Researcher: The target is a thioredoxin family protein from Murdochiella: MMKRQTKIGILCLALLFALSACGKSPNPESSASESVSTVQESSASDSMASSESASQEESISDSTDESSEELTEEQKTYEKIIATYPAITMQDVNDAIESKKELLFYAGRVTCPYCVKFTPTMQQIVSDNALSLSALDTTRDPTFLDFADKHGIEYIPALIYIKDGEVRPVKMDDPYPRADVEESMKAVGVSLK

The starting design is an 82-residue minibinder: MSRRERRRLRKYFVRGIIRYSGVILAKKDADYFFEYFLYNNFDDDDEVTEGDADEFLEEFVREKKREYGEDGYKNYFYNFPQ

This is the structural model for those sequences.
Amino acid sequence: MMKRQTKIGILCLALLFALSACGKSPNPESSASESVSTVQESSASDSMASSESASQEESISDSTDESSEELTEEQKTYEKIIATYPAITMQDVNDAIESKKELLFYAGRVTCPYCVKFTPTMQQIVSDNALSLSALDTTRDPTFLDFADKHGIEYIPALIYIKDGEVRPVKMDDPYPRADVEESMKAVGVSLK
Amino acid sequence: MSRRERRRLRKYFVRGIIRYSGVILAKKDADYFFEYFLYNNFDDDDEVTEGDADEFLEEFVREKKREYGEDGYKNYFYNFPQ
């Protein structure tokens, strides 16, 4: 097989015409997606409810429905959940490691559907067990990625427990059944009631 | 490729996604990208190495940087298809 040349060149050509402006997945296999170069999600900006308090964006986003300037209802729920936790950075994580201070934190981003799916369950666990949880936004703190690589954290959503200077990732996977998440939290030493 | 070799290569590839793109993905998206890598570049009887993963990821990210710019290419990965 000609590994160097086979598919990479084809991807370039597809991107050239695509519109796939983005993720409509101009899969090489489905090269017929010559259609909308700029996929637009129209109406999501109907009004109200959504993030309407920031409705100025509305005046500028008329043609960018799919550009994700507008959050879905599930993404709004994610933002509300995350906002209830102290926001931290990698400096806070590194300080906890160095000082051997206990820290339990979540890492993710609003553009990750699995993060959006997970965090309601996380909120229930945290609330029911009176845990202290902090939240790190992987989009706003890219130095998290160096930490993740160093500690074998391969995916988001991630839940990580710092205890005695040790980094203990909680093993979790879609669809994040609450009992499995709790079992994995206990496995790394998180005290659940 | 044996199941053990495939599992090792997947782990290497997934960590490579972070190193080359600067973006961390959900497991199902990362697994899809690994399967895409295999499907589009190799036949069933090919041997696939960690070097192949590096070459693919480096070039894939380079192409996204050409298409969307250094300041924009991460948005492709942030929205990587489900």
């Amino acid at each position: 097989m000609m590994k160097r040349q086979t598919k990479i060149g084809i991807l370039c050509l597809a991107l050239l015409f695509a519109l796939s402006a983005c993720g409509k997945s101009p899969n090489p296999e489905s090269s017929a997606s010559e259609s909308v170069s700029t996929v637009q999600e129209s109406s999501a900006s109907d009004s109200m409810a959504s993030s309407e308090s920031a409705s100025q964006e509305e005046s500028i986003s008329d043609s960018t429905d799919e550009s994700s300037e507008e959050l879905t209802e599930e993404q709004k729920t994610y933002e509300k959940i995350i906002a209830t936790y102290p926001a931290i950075t990698m400096q806070d994580v590194n300080d906890a490691i160095e000082s051997k201070k206990e820290l339990l934190f979540y890492a993710g981003r609003v553009t990750c559907p699995y993060c959006v799916k997970f965090t309601p369950t996380m909120q229930q666990i945290v609330s029911d067990n009176a845990l202290s949880l902090s939240a790190l936004d992987t989009t706003r703190d890219p130095t998290f990625l160096d930490f993740a690589d160093k500690h074998g954290i391969e995916y988001i959503p991630a839940l990580i427990y710092i205890k005695d200077g040790e980094v203990r990732p909680v093993k979790m996977d879609d669809p994040y059944p609450r009992a499995d998440v709790e079992e994995s939290m206990k496995a790394v030493g998180v005290s659940l009631k | 490729m044996s199941r053990r070799e495939r599992r090792r290569l997947r782990k290497y590839f997934v960590r490579g996604i972070i190193r080359y793109s600067g973006v961390i993905l959900a497991k199902k998206d990362a697994d899809y990208f690994f399967e895409y890598f295999l499907y589009n570049n190799f036949d069933d009887d090919d041997e696939v190495t960690e070097g192949d993963a590096d070459e693919f990821l480096e070039e894939f990210v380079r192409e996204k940087k050409r298409e969307y710019g250094e300041d924009g290419y991460k948005n492709y990965f942030y929205n990587f298809p489900q």

How does it sit?

Modeller: Structures and outcomes here are computed predictions, not measurements. The binder's first helix lies against target Leu145, Asp149, Glu154 and Tyr155. In the following loop, binder Ile24 packs among several target residues, and Leu25 pairs backbones with target Ile156. The binder's second helix meets target Tyr114, Tyr155, Asp173 and Asp174, while its Tyr78 rests on target Arg109 and Thr139.

Researcher: What does the candidate with R15K and D29L do?

Modeller: It is predicted to be deleterious. In the first helix, Arg15 makes a salt bridge and a hydrogen bond with target Asp149; lysine keeps the charge but makes neither. Leu29 packs better on target Tyr114, apparently without compensating.

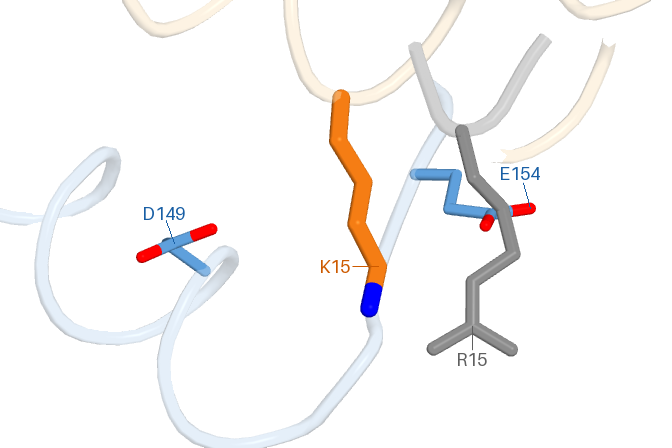
R15K near target Asp149 and Glu154, with the old side chain gray, the new orange and target residues blue. Only one of the repeated predictions is pictured each time, with dashes for its possible hydrogen bonds; the text counts only contacts that most of the models share.

Researcher: And E47Q with E55W?

Modeller: The pair is predicted to be neutral. Neither glutamate has a steady contact. Gln47, in a loop, gains a backbone hydrogen bond to target Arg4, and Trp55, in the third helix, meets target Ile8, without evident benefit.

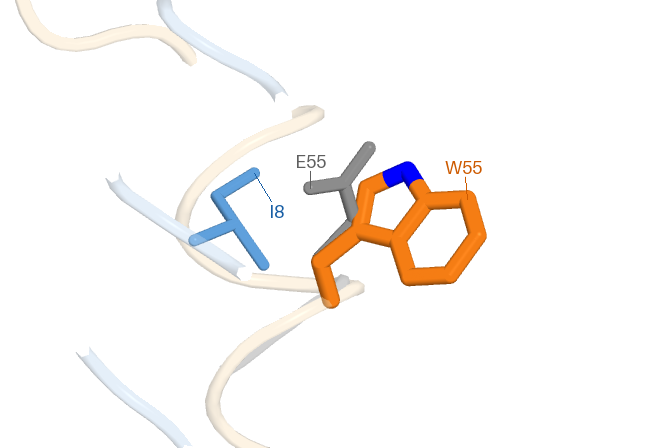
E55W beside target Ile8.

Researcher: What about E63S and Y78F?

Modeller: Predicted affinity decreases. Ser63 gives up the glutamate's packing on target Cys12. Phe78 still rests on target Arg109 and Thr139, but its backbone hydrogen bond to Arg109 disappears. Either loss could matter.

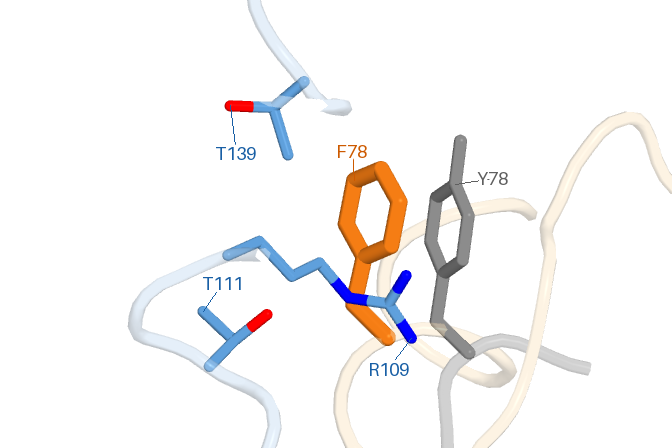
Y78F with target Arg109, Thr111 and Thr139.

Researcher: How do K28P and Y78E fare?

Modeller: They are expected to enhance affinity, and this candidate becomes the incumbent. Pro28, early in the second helix, stays on target Tyr114 but loses lysine's salt bridge to target Asp174. Glu78 keeps tyrosine's contacts, adding a backbone hydrogen bond to target Thr111 and a hydrogen bond to Thr139. A carboxylate may suit that polar patch, and proline may steady the helix start, but their contributions cannot be separated.

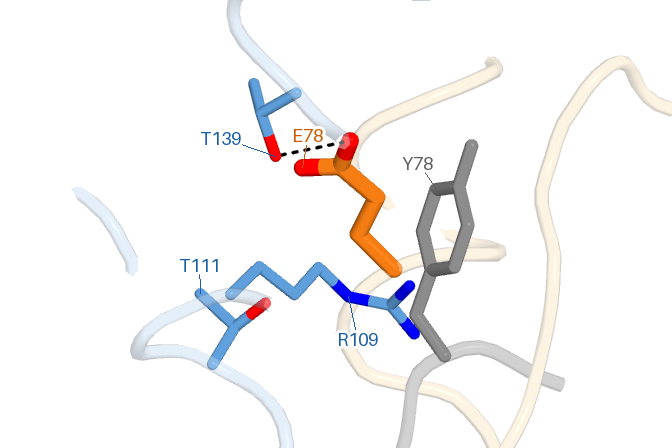
Y78E with target Arg109, Thr111 and Thr139.

Researcher: What happens with R15H and L25N?

Modeller: Predicted affinity falls sharply. No reliable bound arrangement emerges, so new contacts are unknown. In the incumbent, Arg15 only grazes target Asp149, Gly152 and Glu154, while Leu25 pairs with target Ile156. Asparagine might unsettle that loop's backbone.

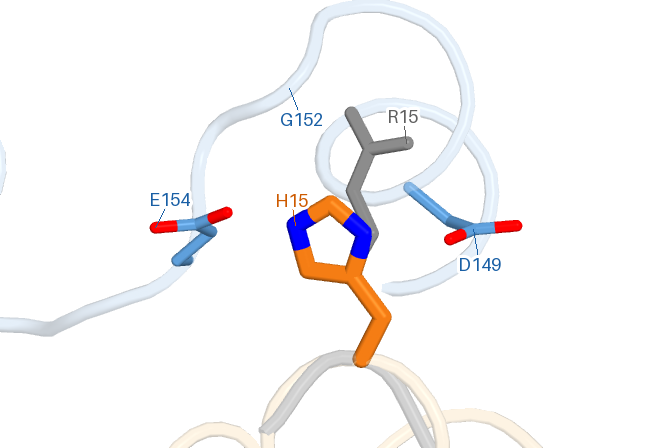
R15H, overlaid on the earlier pose, near target Asp149, Gly152 and Glu154.

Researcher: And A26Y with E78P?

Modeller: They are predicted to be severely damaging, and the binder cannot be placed with confidence. Tyrosine may crowd the spot where little Ala26 meets target Tyr114. Proline lacks both a backbone NH and a polar side chain, so it could disrupt Glu78's hydrogen bonds.

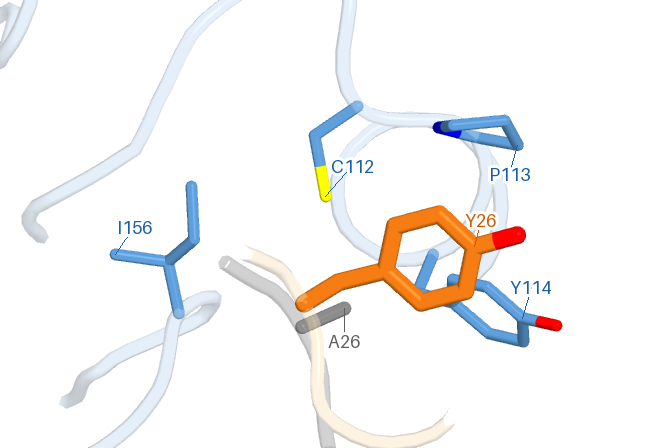
A26Y, overlaid on the earlier pose, near target Cys112, Pro113, Tyr114 and Ile156.

Researcher: What of Y32I and D44Q?

Modeller: These are predicted to be tolerated. Tyr32, in the second helix, only brushes target Pro26, and isoleucine has no lasting contact. Loop position 44 has none either way. Binder Glu78 loses its bond to target Thr111 at no apparent cost.

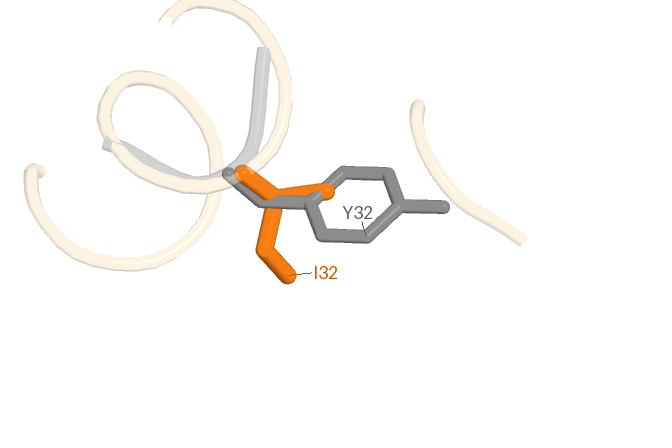
Y32I, with no target residue near enough to draw.

Researcher: How about L25Y and K27N?

Modeller: This candidate is far inferior by the score. Tyr25 keeps the backbone pairing with target Ile156, and Asn27 packs on target Tyr155 as lysine does. However, the binder shifts, and its Glu78 loses the backbone bonds to target Arg109 and Thr111. The bulky ring may be responsible, though that is an inference.

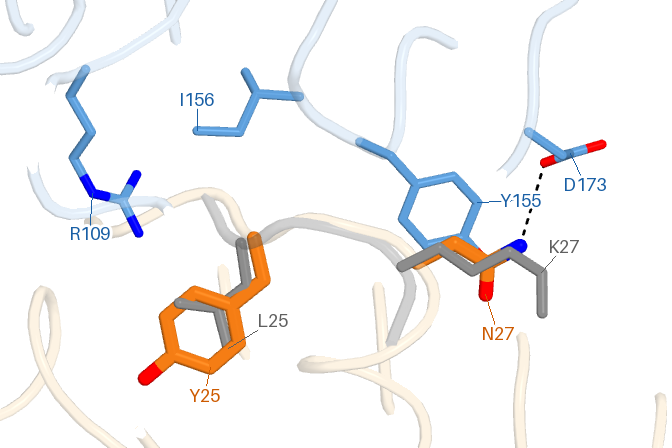
L25Y and K27N with target Arg109, Tyr155, Ile156 and Asp173.

Researcher: What do D46F and E78R do?

Modeller: Predicted affinity is about unchanged. Loop position 46 makes no steady contact before or after. Arg78 keeps the packing on target Arg109 and Thr139 and the backbone bond to Thr111, losing the other hydrogen bonds. Negative charge therefore seems dispensable here; a long, flexible side chain may matter more.

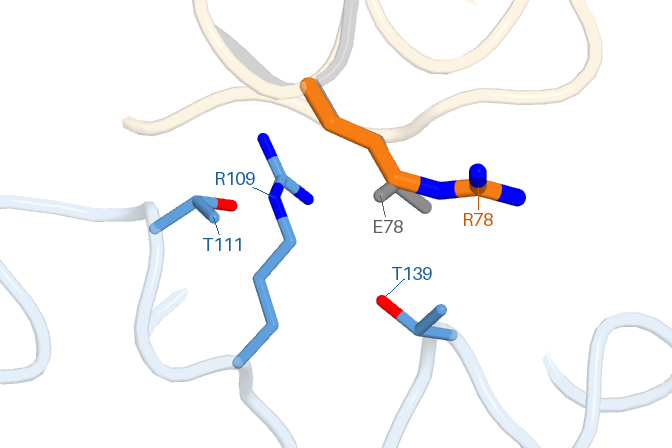
E78R with target Arg109, Thr111 and Thr139.

Researcher: And K27E with F42Y?

Modeller: The replacements are predicted to be neutral. Glu27 packs on target Tyr155 like lysine, although it brings a like charge near target Asp173. Packing seems to count for more than charge there. Tyr42, in a loop, merely skims target Lys7, where phenylalanine has no steady contact.

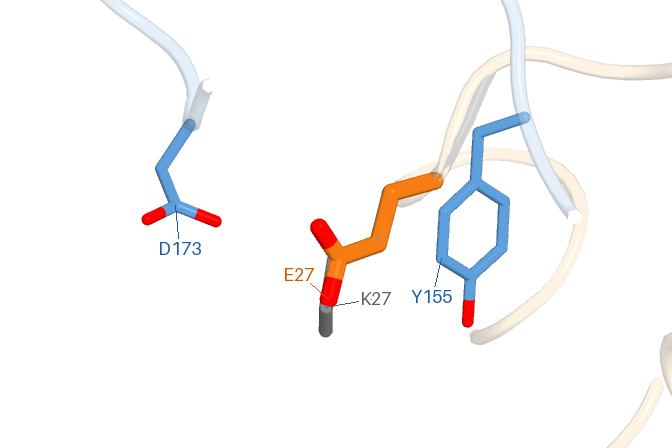
K27E near target Tyr155 and Asp173.

Researcher: What about P28F with E55W?

Modeller: They are expected to reduce affinity greatly. Phe28 packs on target Tyr114 as proline does, and position 55 has no stable contact either way, so contacts don't explain it. Since E55W appears in an earlier neutral pair, suspicion falls on position 28, perhaps through added bulk or lost rigidity.

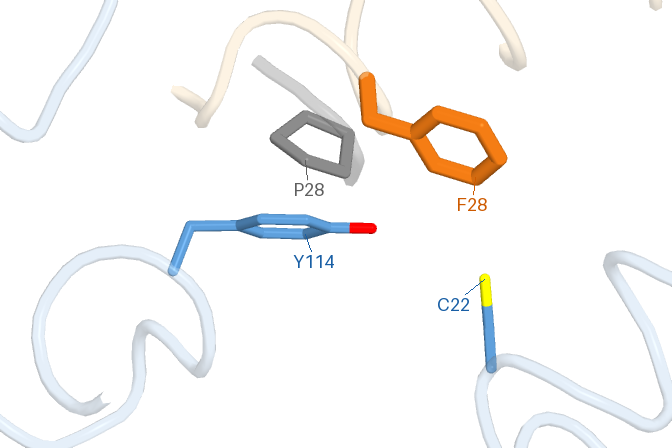
P28F near target Cys22 and Tyr114.

Researcher: How do L25I and D31E fare?

Modeller: They are predicted to be tolerated. Ile25, similar to leucine in size and hydrophobicity, preserves the backbone pairing with target Ile156. Glu31 loses aspartate's faint contact with target Tyr155. Binder Lys27 gains a salt bridge to target Asp173, while binder Glu78 stops packing on target Thr139.

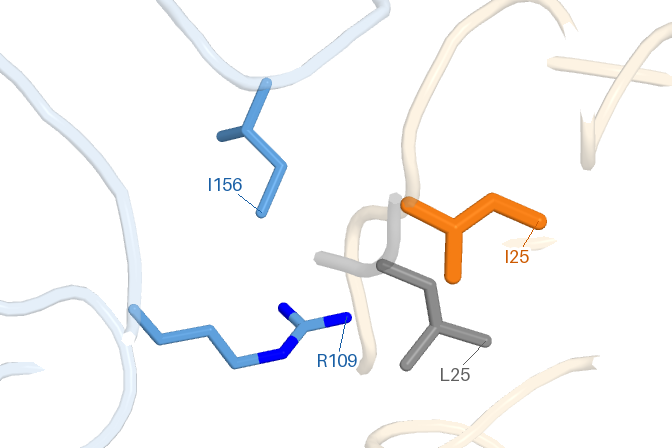
L25I with target Arg109 and Ile156.

Researcher: And R6K with R19V?

Modeller: Predicted affinity holds roughly level. Both lie in the first helix. Position 6 stays out of steady contact, and Val19, like arginine in the incumbent, only grazes target Asp149, so there is little to lose.

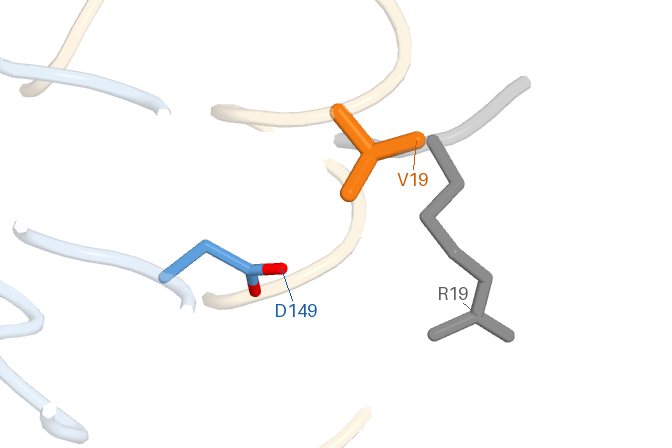
R19V near target Asp149.

Researcher: What comes of Y12H and F60Y?

Modeller: They are predicted to be beneficial, and this candidate is the new incumbent. Neither new side chain holds the target: position 12, in the first helix, remains free, and Tyr60, in the third, drops phenylalanine's slight contact with target Glu29. The binder shifts and its Arg19 gains a salt bridge to target Asp149, so the effect may be indirect.

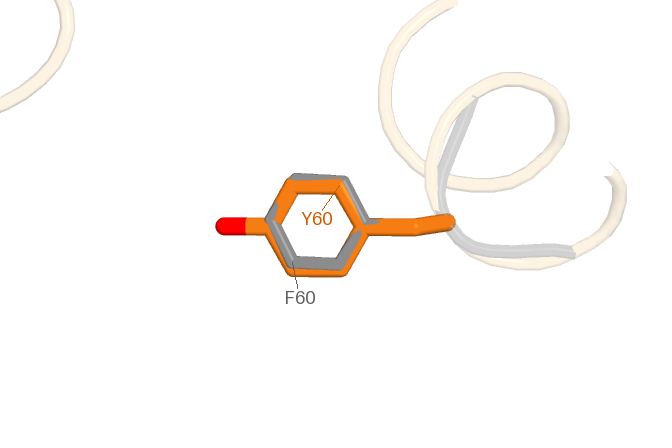
F60Y, with no target residue near enough to draw.

Researcher: What about I24L and L25M?

Modeller: Predicted affinity decreases steeply. Both loop residues keep their backbone bonds, but Leu24 leaves target Thr138 and reaches target Phe144 and Ala148. Binder Arg19 loses its packing on target Asp149, and binder Glu78 its hydrogen bonds to target Arg109 and Thr139. Altered side-chain shape in this loop plausibly reseats the binder, though either replacement could be responsible.

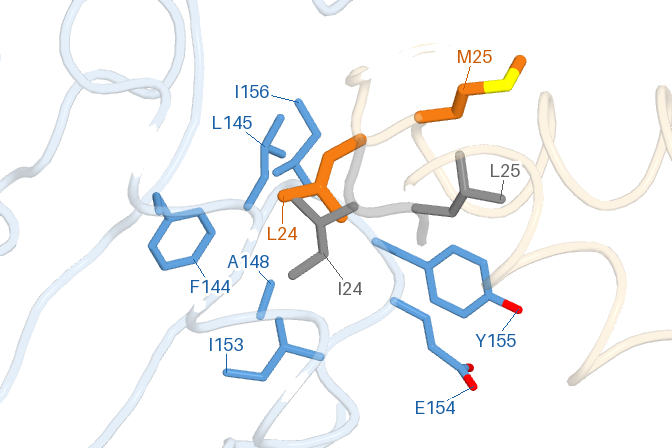
I24L and L25M with target Phe144, Leu145, Ala148 and Ile153 through Ile156.

Researcher: And F42A with E78D?

Modeller: The pair is predicted to be deleterious. Ala42 loses the packing on target Arg4 that phenylalanine has in this incumbent. Asp78 gains a salt bridge to target Arg109 and packs on Thr111, but loses glutamate's hydrogen bonds and its contact with Thr139, perhaps because it is shorter.

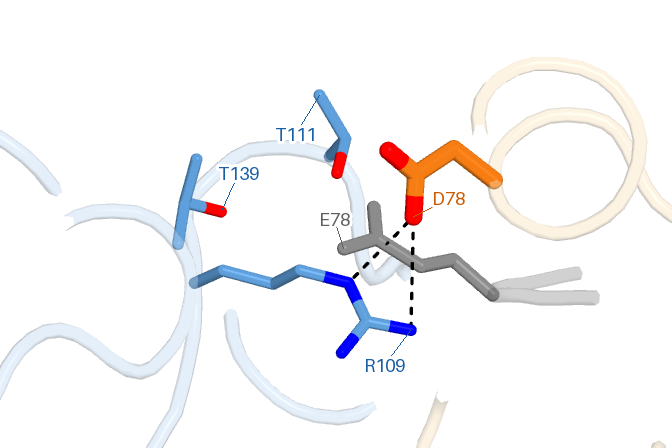
E78D with target Arg109, Thr111 and Thr139.

Researcher: Which design comes out best overall?

Modeller: The one carrying Y12H, K28P, F60Y and Y78E, which has a confidently modelled interface and is far superior to the start by the score: MSRRERRRLRKHFVRGIIRYSGVILAKPDADYFFEYFLYNNFDDDDEVTEGDADEFLEEYVREKKREYGEDGYKNYFENFPQ

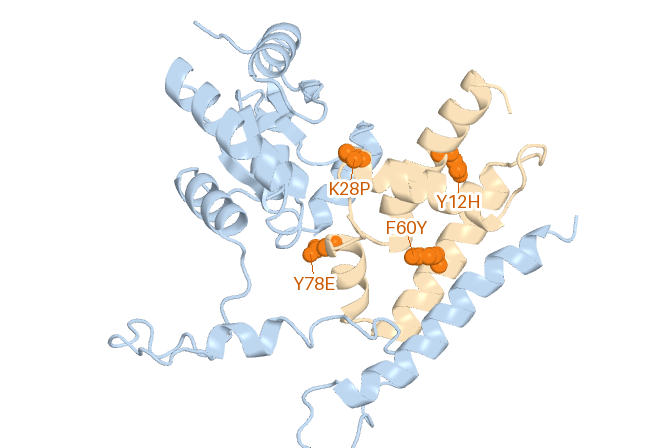
The final complex, with the target pale blue, the binder pale orange and changed side chains as orange spheres.

Researcher: What does this target want from a binder?

Modeller: The predictions favor a closely fitted binder loop: Ile24 among target Thr138, Leu145 and Glu154 through Ile156; leucine or isoleucine at 25, pairing backbones with Ile156; and compact Ala26 and Pro28 against target Tyr114. They favor long binder side chains at 78, glutamate or arginine, against target Arg109, Thr111 and Thr139. In the binder's first helix, the best model has Val14 and Ile18 packing, with Lys11, Arg15 and Arg19 meeting acidic target Glu154 and Asp149.

Replacements come in pairs, so individual blame is uncertain. Still, the predictions argue against aromatic bulk at binder positions 25, 26 and 28, reshaping the side chains at 24 and 25 together, substituting Arg15, and putting proline or aspartate at 78.